Engineer: The target is a bacterial HicB-like antitoxin domain-containing protein: MSYQINIVIEEDNDGFYAYCPQLEGCQSQGDSLEEAKQNINEAVELYIETLSEEEKQSLLQKKVTSAAARK

The starting nanobody, numbered sequentially along its chain, is: QVQLQESGGGLVQAGGSLRLSCAASGRTFSLYGMGWFRQAPGKEREFVTAISATGRYTNYADSVKGRFTISRDNAKNTAYLQMNSLKPEDTAVYYCAGALFAFGKRAGLFDYWGQGTQVTVSS

Here is the predicted structure of the unmutated complex.
Amino acid sequence: MSYQINIVIEEDNDGFYAYCPQLEGCQSQGDSLEEAKQNINEAVELYIETLSEEEKQSLLQKKVTSAAARK
Amino acid sequence: QVQLQESGGGLVQAGGSLRLSCAASGRTFSLYGMGWFRQAPGKEREFVTAISATGRYTNYADSVKGRFTISRDNAKNTAYLQMNSLKPEDTAVYYCAGALFAFGKRAGLFDYWGQGTQVTVSS
């Protein structure tokens, strides 16, 4: 069973920044979208391995939905 | 948290080699992406190379590709920088840096830094 972990990737003039809203401090960078995805996936894998079984079960129950805020 | 200490710097003639070590103390070195940065007098600190926490991925600055190799030994809590074919422009203080649950090229990603070790390459 895989975890549903959402990744946000922000691109600016300096490259790609990736982070995971569900996992505090879990972040990475890359010079391309693909590199940033690759790097954040490793970070997520390691982060999950530090979690207790209870914390892992909490992640399995979460659903993440994105929406645009209007002005 | 991690504390980092570089070693292996020194004076070497152009064309020579050095191996830098970055010994980590504290918990869970295997969770840190590791990087090497350098700073020459009067210049901004620049990225040299980085290796992901598992060692699966590496990045190199173009100026060092083919000459420098980063590696790590998680059992010994140590990262290494093998520097071959050294040039006078490689002269700098070399810093190792660590990023918990993270990997990349930008200095701001790395929260933990060593004190630096001087590398001097004479012509």
């Amino acid at each position: 069973m895989s975890y549903q972990i959402n990744i946000v990737i922000e691109e600016d003039n300096d490259g790609f920044y990736a982070y995971c809203p569900q996992l505090e401090g879990c972040q990475s960078q890359g010079d391309s979208l693909e590199e940033a995805k690759q790097n954040i996936n490793e970070a997520v894998e390691l982060y999950i391995e530090t979690l207790s079984e209870e914390e892992k079960q909490s992640l399995l129950q979460k659903k993440v939905t994105s929406a645009a805020a209007r002005k | 948290q991690v504390q980092l200490q570089e070693s292996g710097g020194g004076l070497v003639q152009a064309g020579g080699s050095l191996r830098l070590s970055c010994a980590a103390s504290g918990r869970t070195f295997s969770l840190y992406g590791m990087g090497w940065f350098r700073q020459a007098p009067g210049k901004e600190r620049e990225f040299v190379t980085a290796i992901s926490a598992t060692g699966r991925y590496t990045n190199y600055a173009d100026s060092v590709k083919g000459r420098f190799t980063i590696s790590r030994d998680n059992a010994k809590n140590t990262a290494y920088l093998q520097m071959n074919s050294l040039k006078p422009e490689d002269t700098a203080v070399y810093y190792c840096a660590g990023a918990l649950f993270a990997f990349g090229k930008r200095a701001g990603l790395f929260d933990y830094w060593g004190q630096g070790t001087q590398v001097t390459v004479s012509s």

Analyst: All structures and outcomes here are computed predictions, not laboratory measurements.

Engineer: What does A to E at position 107, in the binder's CDR3, do?

Analyst: It is predicted to be tolerated, with no real change. The starting design has no reliably modelled placement on the target, and the new glutamate finds no consistent partner. The starting design remains the current lead.

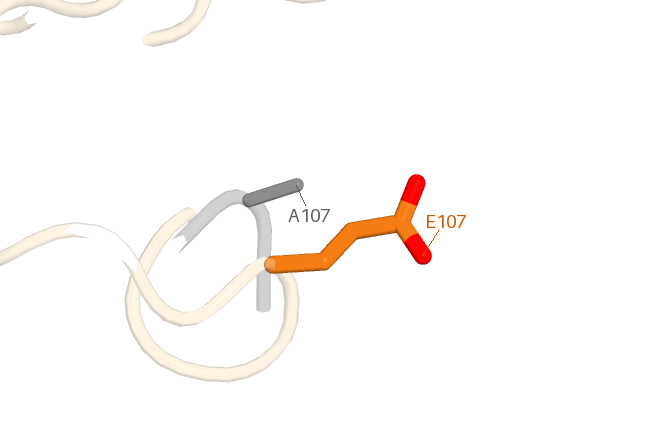
A to E at binder position 107, with no target residue near enough to draw; close-ups show old side chains in gray, new ones in orange and target residues in blue. Only one of the repeated predictions is pictured each time, with dashes for its possible hydrogen bonds; the text counts only contacts that most of the models share.

Engineer: And F to E at position 101, in the same loop?

Analyst: That variant comes out behind in the prediction. It trades a hydrophobic ring for a negative charge, but neither design docks convincingly, so no particular contact can be blamed.

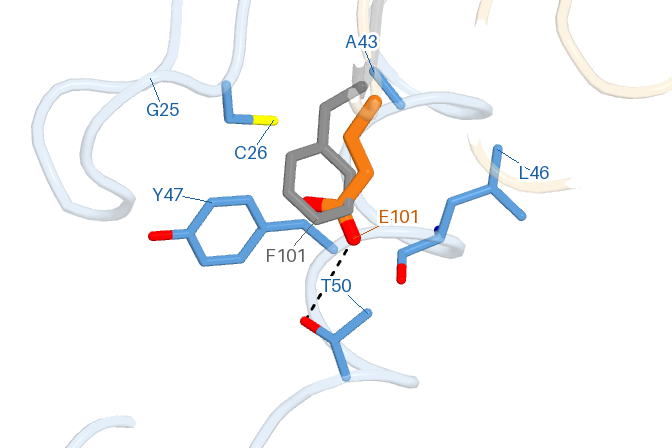
F to E at position 101, near target A43, L46, Y47 and T50.

Engineer: What about F to R at position 103, also in CDR3?

Analyst: It is predicted to bind more weakly. A flexible, positively charged side chain may be a poor substitute for the ring, though the placement is too uncertain to show why.

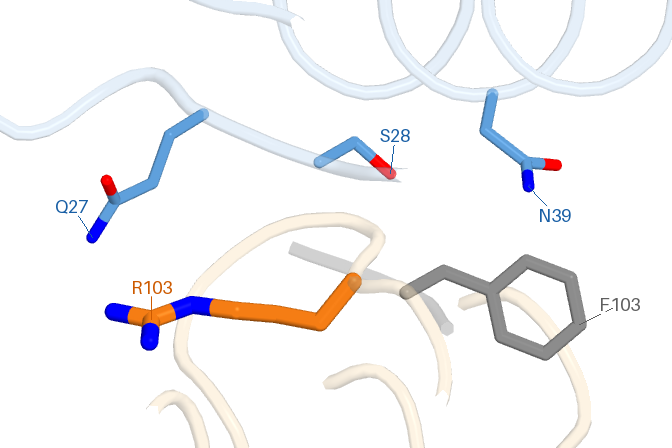
F to R at position 103, near target Q27, S28 and N39.

Engineer: Suppose we combine F to L at position 101 with R to Y at position 106.

Analyst: The modelled interface deteriorates. CDR3 loses a ring at one position and swaps a charge for a ring at the other. With no dependable docking, either mutation could be responsible.

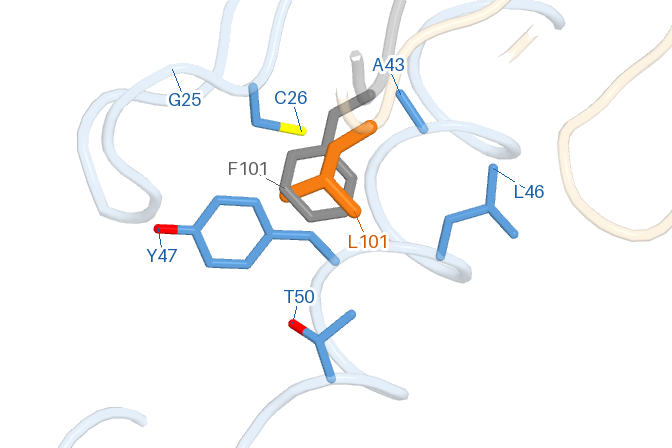
F to L at position 101, near target A43, L46, Y47 and T50.

Engineer: How about F to H at position 101 with A to T at position 102?

Analyst: The pair is predicted to be damaging. Histidine is more polar than phenylalanine, and threonine adds a branch next door. The docking is still unresolved, and their effects cannot be separated.

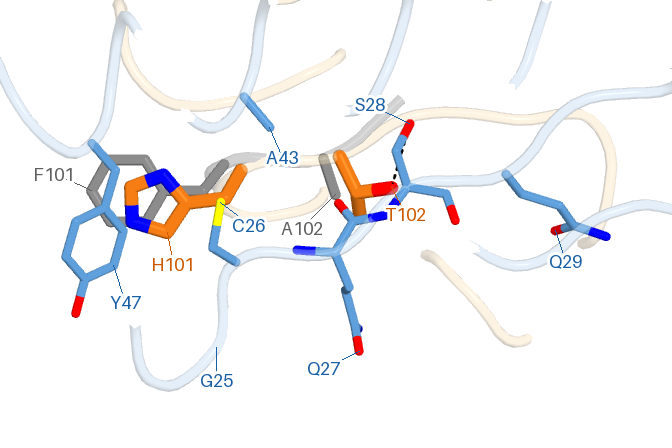
F to H at position 101 and A to T at position 102, near target Q27, S28, A43 and Y47.

Engineer: What happens with L to G at position 31, in CDR1, plus G to S at position 104, in CDR3?

Analyst: This variant falls behind in the prediction. One mutation removes a hydrophobic side chain and the other restricts a flexible backbone, but there are no trustworthy contacts to say which matters.

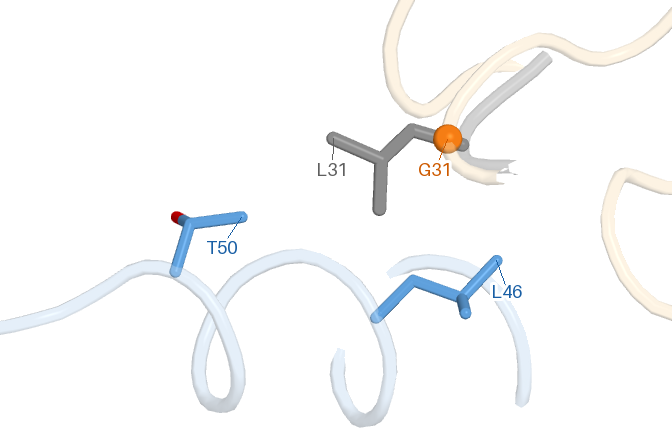
L to G at position 31, near target L46 and T50.

Engineer: And F to Y at position 103?

Analyst: The prediction is essentially unchanged, so the current lead stays. Tyrosine keeps the ring that arginine removed, which hints that aromatic character suits this position, although the placement remains uncertain.

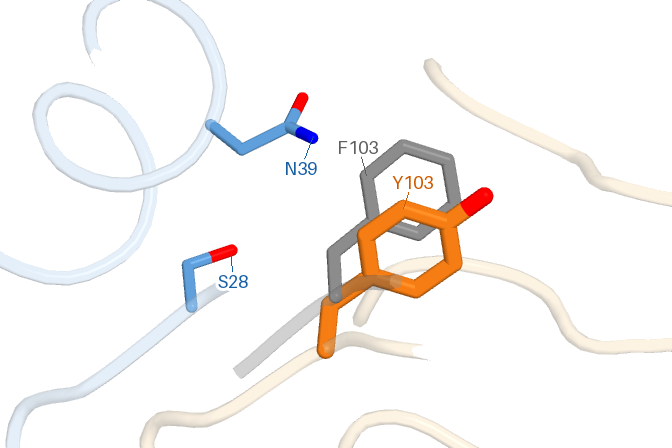
F to Y at position 103, near target S28 and N39.

Engineer: What about Y to F at position 57, in CDR2?

Analyst: It is predicted to be tolerated, with no gain to carry forward. Only the hydroxyl goes, and it seems dispensable here, though neither version settles clearly on the target.

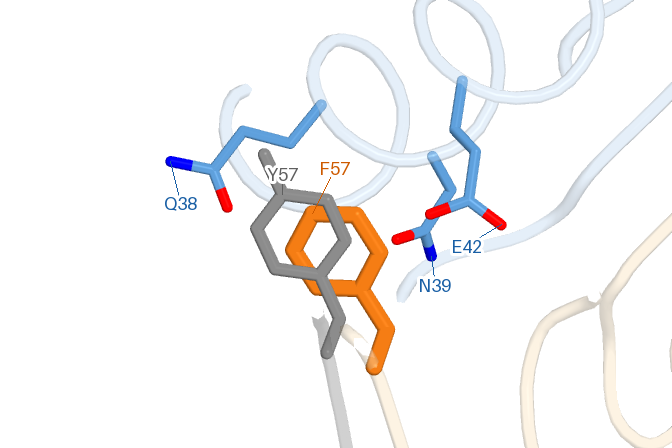
Y to F at position 57, near target Q38, N39 and E42.

Engineer: Staying in CDR2, what does A to Y at position 53 do?

Analyst: Binding is predicted to weaken. A large ring might crowd a spot that accommodates a methyl group, but no reliable contacts confirm that.

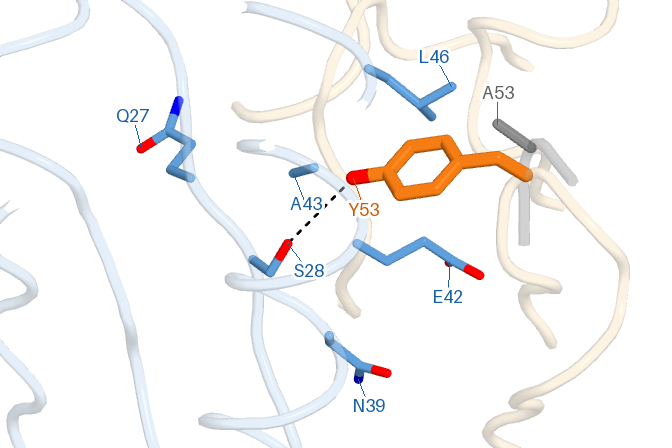
A to Y at position 53, near target N39, E42, A43 and L46.

Engineer: And S to Y at position 52 together with F to G at position 101?

Analyst: That comes out behind in the prediction, again with unresolved docking. CDR2 gains bulk while CDR3 loses a side chain. Every variant so far that replaces F101 does worse, though most carry another mutation too.

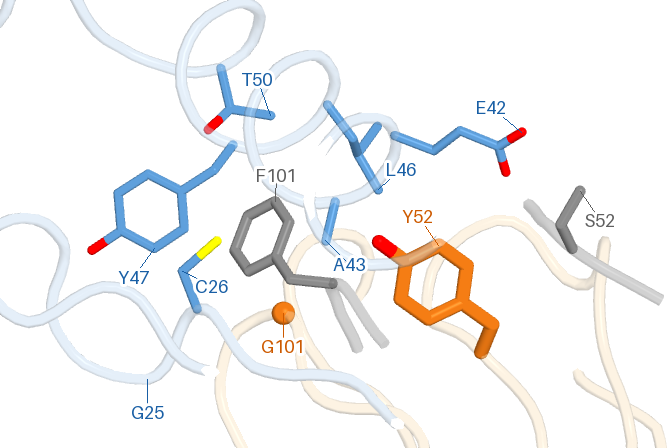
S to Y at position 52 and F to G at position 101, near target E42, A43, L46 and Y47.

Engineer: What about A to G at position 102?

Analyst: The modelled interface improves, and this becomes the current lead. The binder now has a discernible placement, with G102 just grazing the target's strand at Q27 and S28. Such light contact hardly explains the gain; extra backbone freedom may help CDR3 settle.

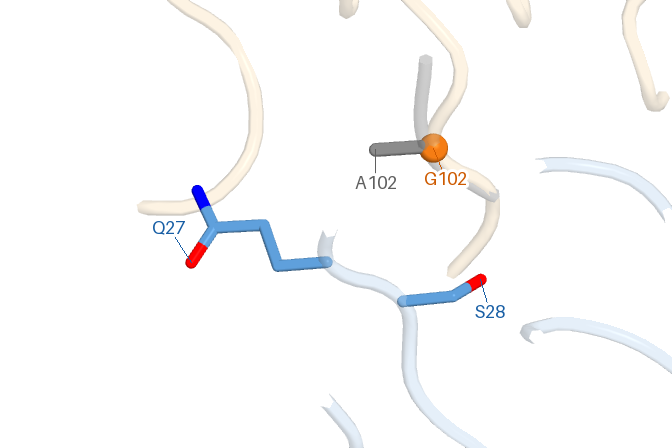
A to G at position 102, near target Q27 and S28.

Engineer: On that background, what does N to Y at position 59, in CDR2, do?

Analyst: It comes out far ahead in the prediction and is carried forward. N59 hydrogen-bonds to E35 on a target helix. Tyrosine keeps that bond, reaches target N39 with another and rests against E35, so its combination of a broad ring and a polar tip probably suits this surface. Elsewhere, binder L109 gains contact with target S28, while binder R106 loses its hydrogen bond to the backbone of target D14.

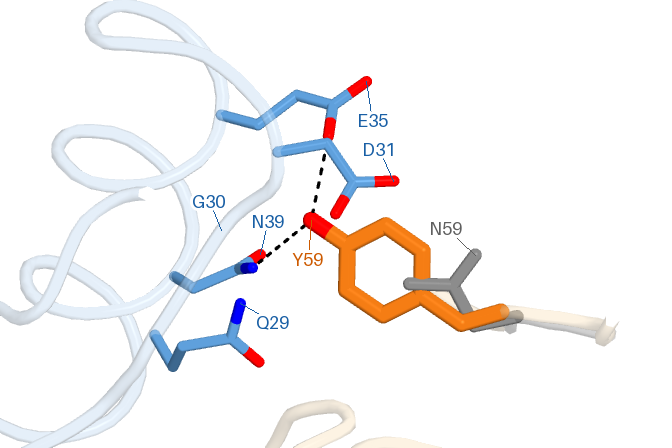
N to Y at position 59, near target D31, E35 and N39.

Engineer: Next, G to K at position 102?

Analyst: It is predicted to bind more weakly than the current lead. Glycine brushes target Q27, S28 and A43, whereas lysine leans on Q27 alone. There are gains, including a backbone hydrogen bond between binder F101 and Q27 and a salt bridge from binder K105 to target E35. But binder Y59 loses its bond to E35, F101 leaves A43, and binder R106 loses a salt bridge to target D12. The long side chain seems to shift the surrounding fit.

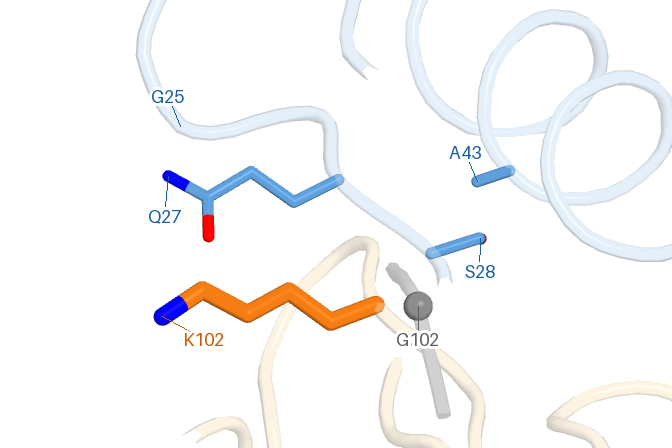
G to K at position 102, near target Q27, S28 and A43.

Engineer: What about G to S at position 33, in CDR1, with G to A at position 102?

Analyst: The pair is predicted to be advantageous and becomes the current lead. The restored alanine sits against target Q27. Binder F101 gives up target A43 but gains a backbone hydrogen bond with Q27, and binder R106 regains the backbone of target D14. Position 33 has no consistent target contact before or after. Since glycine beat alanine at 102 earlier, the preference may depend on the surrounding residues, and neither mutation can take sole credit.

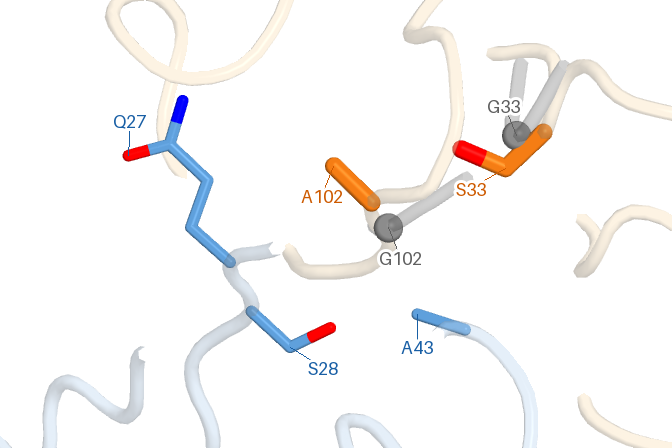
G to S at position 33 and G to A at position 102, near target Q27, S28 and A43.

Engineer: How does F to T at position 103 fare with R to H at position 106?

Analyst: The modelled interface deteriorates sharply. Threonine keeps the backbone hydrogen bonds to target S28 and Q29 and still touches N39. Histidine retains the contacts with target D14 and lies against Q29, but the backbone bond from 106 to Q29 disappears. Binder Y59 shifts from bonding target E35 to Q38, binder K105 pairs with E35, and binder L109 leaves S28. The smaller side chains may support the loop less well, though their shares are unknown.

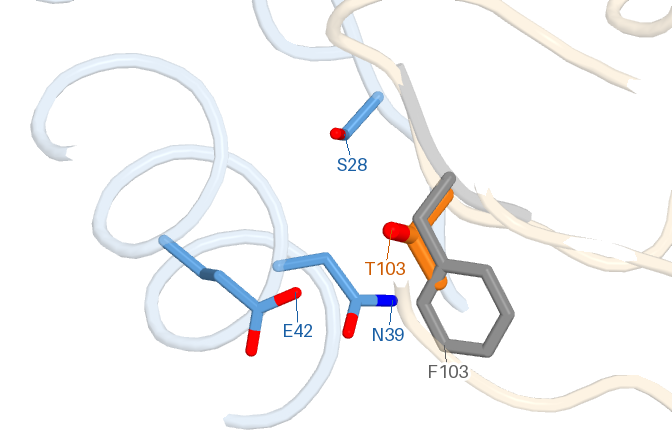
F to T at position 103, near target S28, N39 and E42.

Engineer: And T to L at position 54, in CDR2, with F to L at position 103?

Analyst: That comes out behind in the prediction. L54 gains contact with target L46 and keeps its backbone bond to target E42, but lacks the hydroxyl that T54 also offers E42. L103 keeps the same partners as phenylalanine. Elsewhere, binder Y57 loses contact with E42, Y59 again trades its bond to E35 for Q38, and R106 loses its backbone bond to Q29. Either the missing hydroxyl or the missing ring could be the cost.

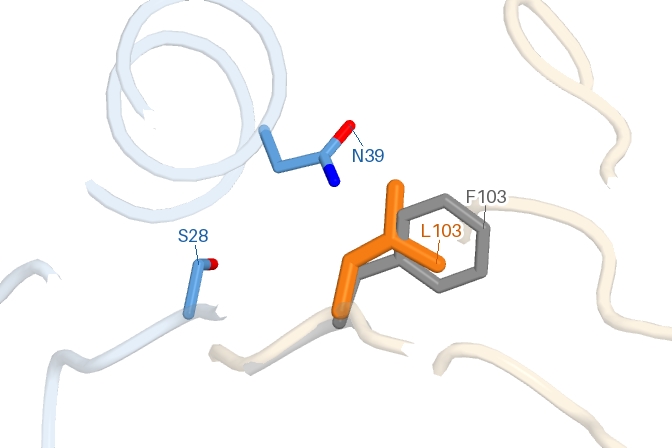
F to L at position 103, near target S28 and N39.

Engineer: What about L to F at position 31 plus L to E at position 109, in CDR3?

Analyst: Binding is predicted to be much weaker. F31 touches target L46 and T50 just as leucine does. L109 lies across target Q27, S28 and Q29, while glutamate reaches only Q29. Losing that hydrophobic cover is a plausible cause, but the larger ring at 31 may contribute.

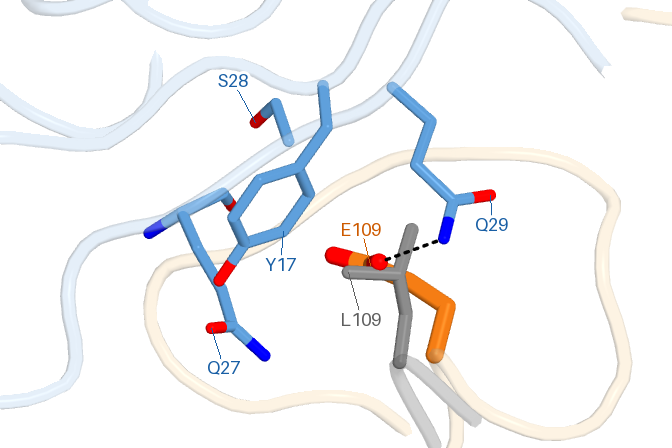
L to E at position 109, near target Y17, Q27, S28 and Q29.

Engineer: And F to L at position 101 on its own?

Analyst: It is predicted to be severely damaging. F101 nestles against the target helix at L46, Y47 and T50. Leucine keeps L46, Y47 and the backbone bond with target Q27, but no longer reaches T50. Hydrophobicity alone seems insufficient: the ring's size and flat shape probably matter, consistent with every other replacement here.

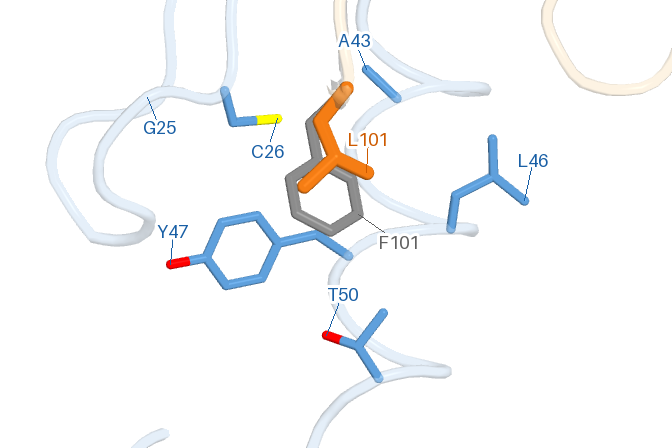
F to L at position 101, near target A43, L46, Y47 and T50.

Engineer: Which design is best overall?

Analyst: The one with G to S at position 33 and N to Y at position 59, with position 102 back at alanine. It comes out far ahead of the start in the prediction, with a confidently modelled interface: QVQLQESGGGLVQAGGSLRLSCAASGRTFSLYSMGWFRQAPGKEREFVTAISATGRYTYYADSVKGRFTISRDNAKNTAYLQMNSLKPEDTAVYYCAGALFAFGKRAGLFDYWGQGTQVTVSS

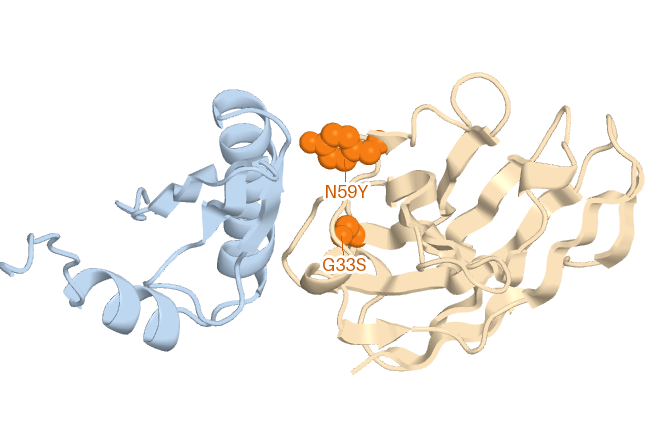
The final complex, with the target pale blue, the binder pale orange and side chains that differ from the start as orange spheres.

Engineer: So what does this target want from a binder?

Analyst: The predictions favor a binder that grips both the strand from Q27 to Q29 and the helical surface from E35 to T50. The clearest single-mutation evidence supports phenylalanine at binder position 101, against target L46, Y47 and T50, and tyrosine at 59, hydrogen-bonding to target E35 and N39.

Along the strand, the binder's F101 and F103 form backbone hydrogen bonds. The predictions favor a small residue at 102 and an aromatic one at 103, and less directly a leucine at 109 to cover the strand. The best model also has binder S52, A53 and T54 hydrogen-bonding to target E42, with binder Y57 alongside, and binder L31 against target L46 and T50. The binder's K105 forms a salt bridge with target D31, and its R106 holds target D14 and Q29. Serine at 33 belongs to the best combination, though its own role is unresolved.

The predictions argue against replacing F101, adding bulk at 53, or putting long, charged side chains at 102 or 103. Removing the hydroxyl at 54, replacing R106 and placing a charge at 109 also look unfavorable, but those appear only alongside other mutations.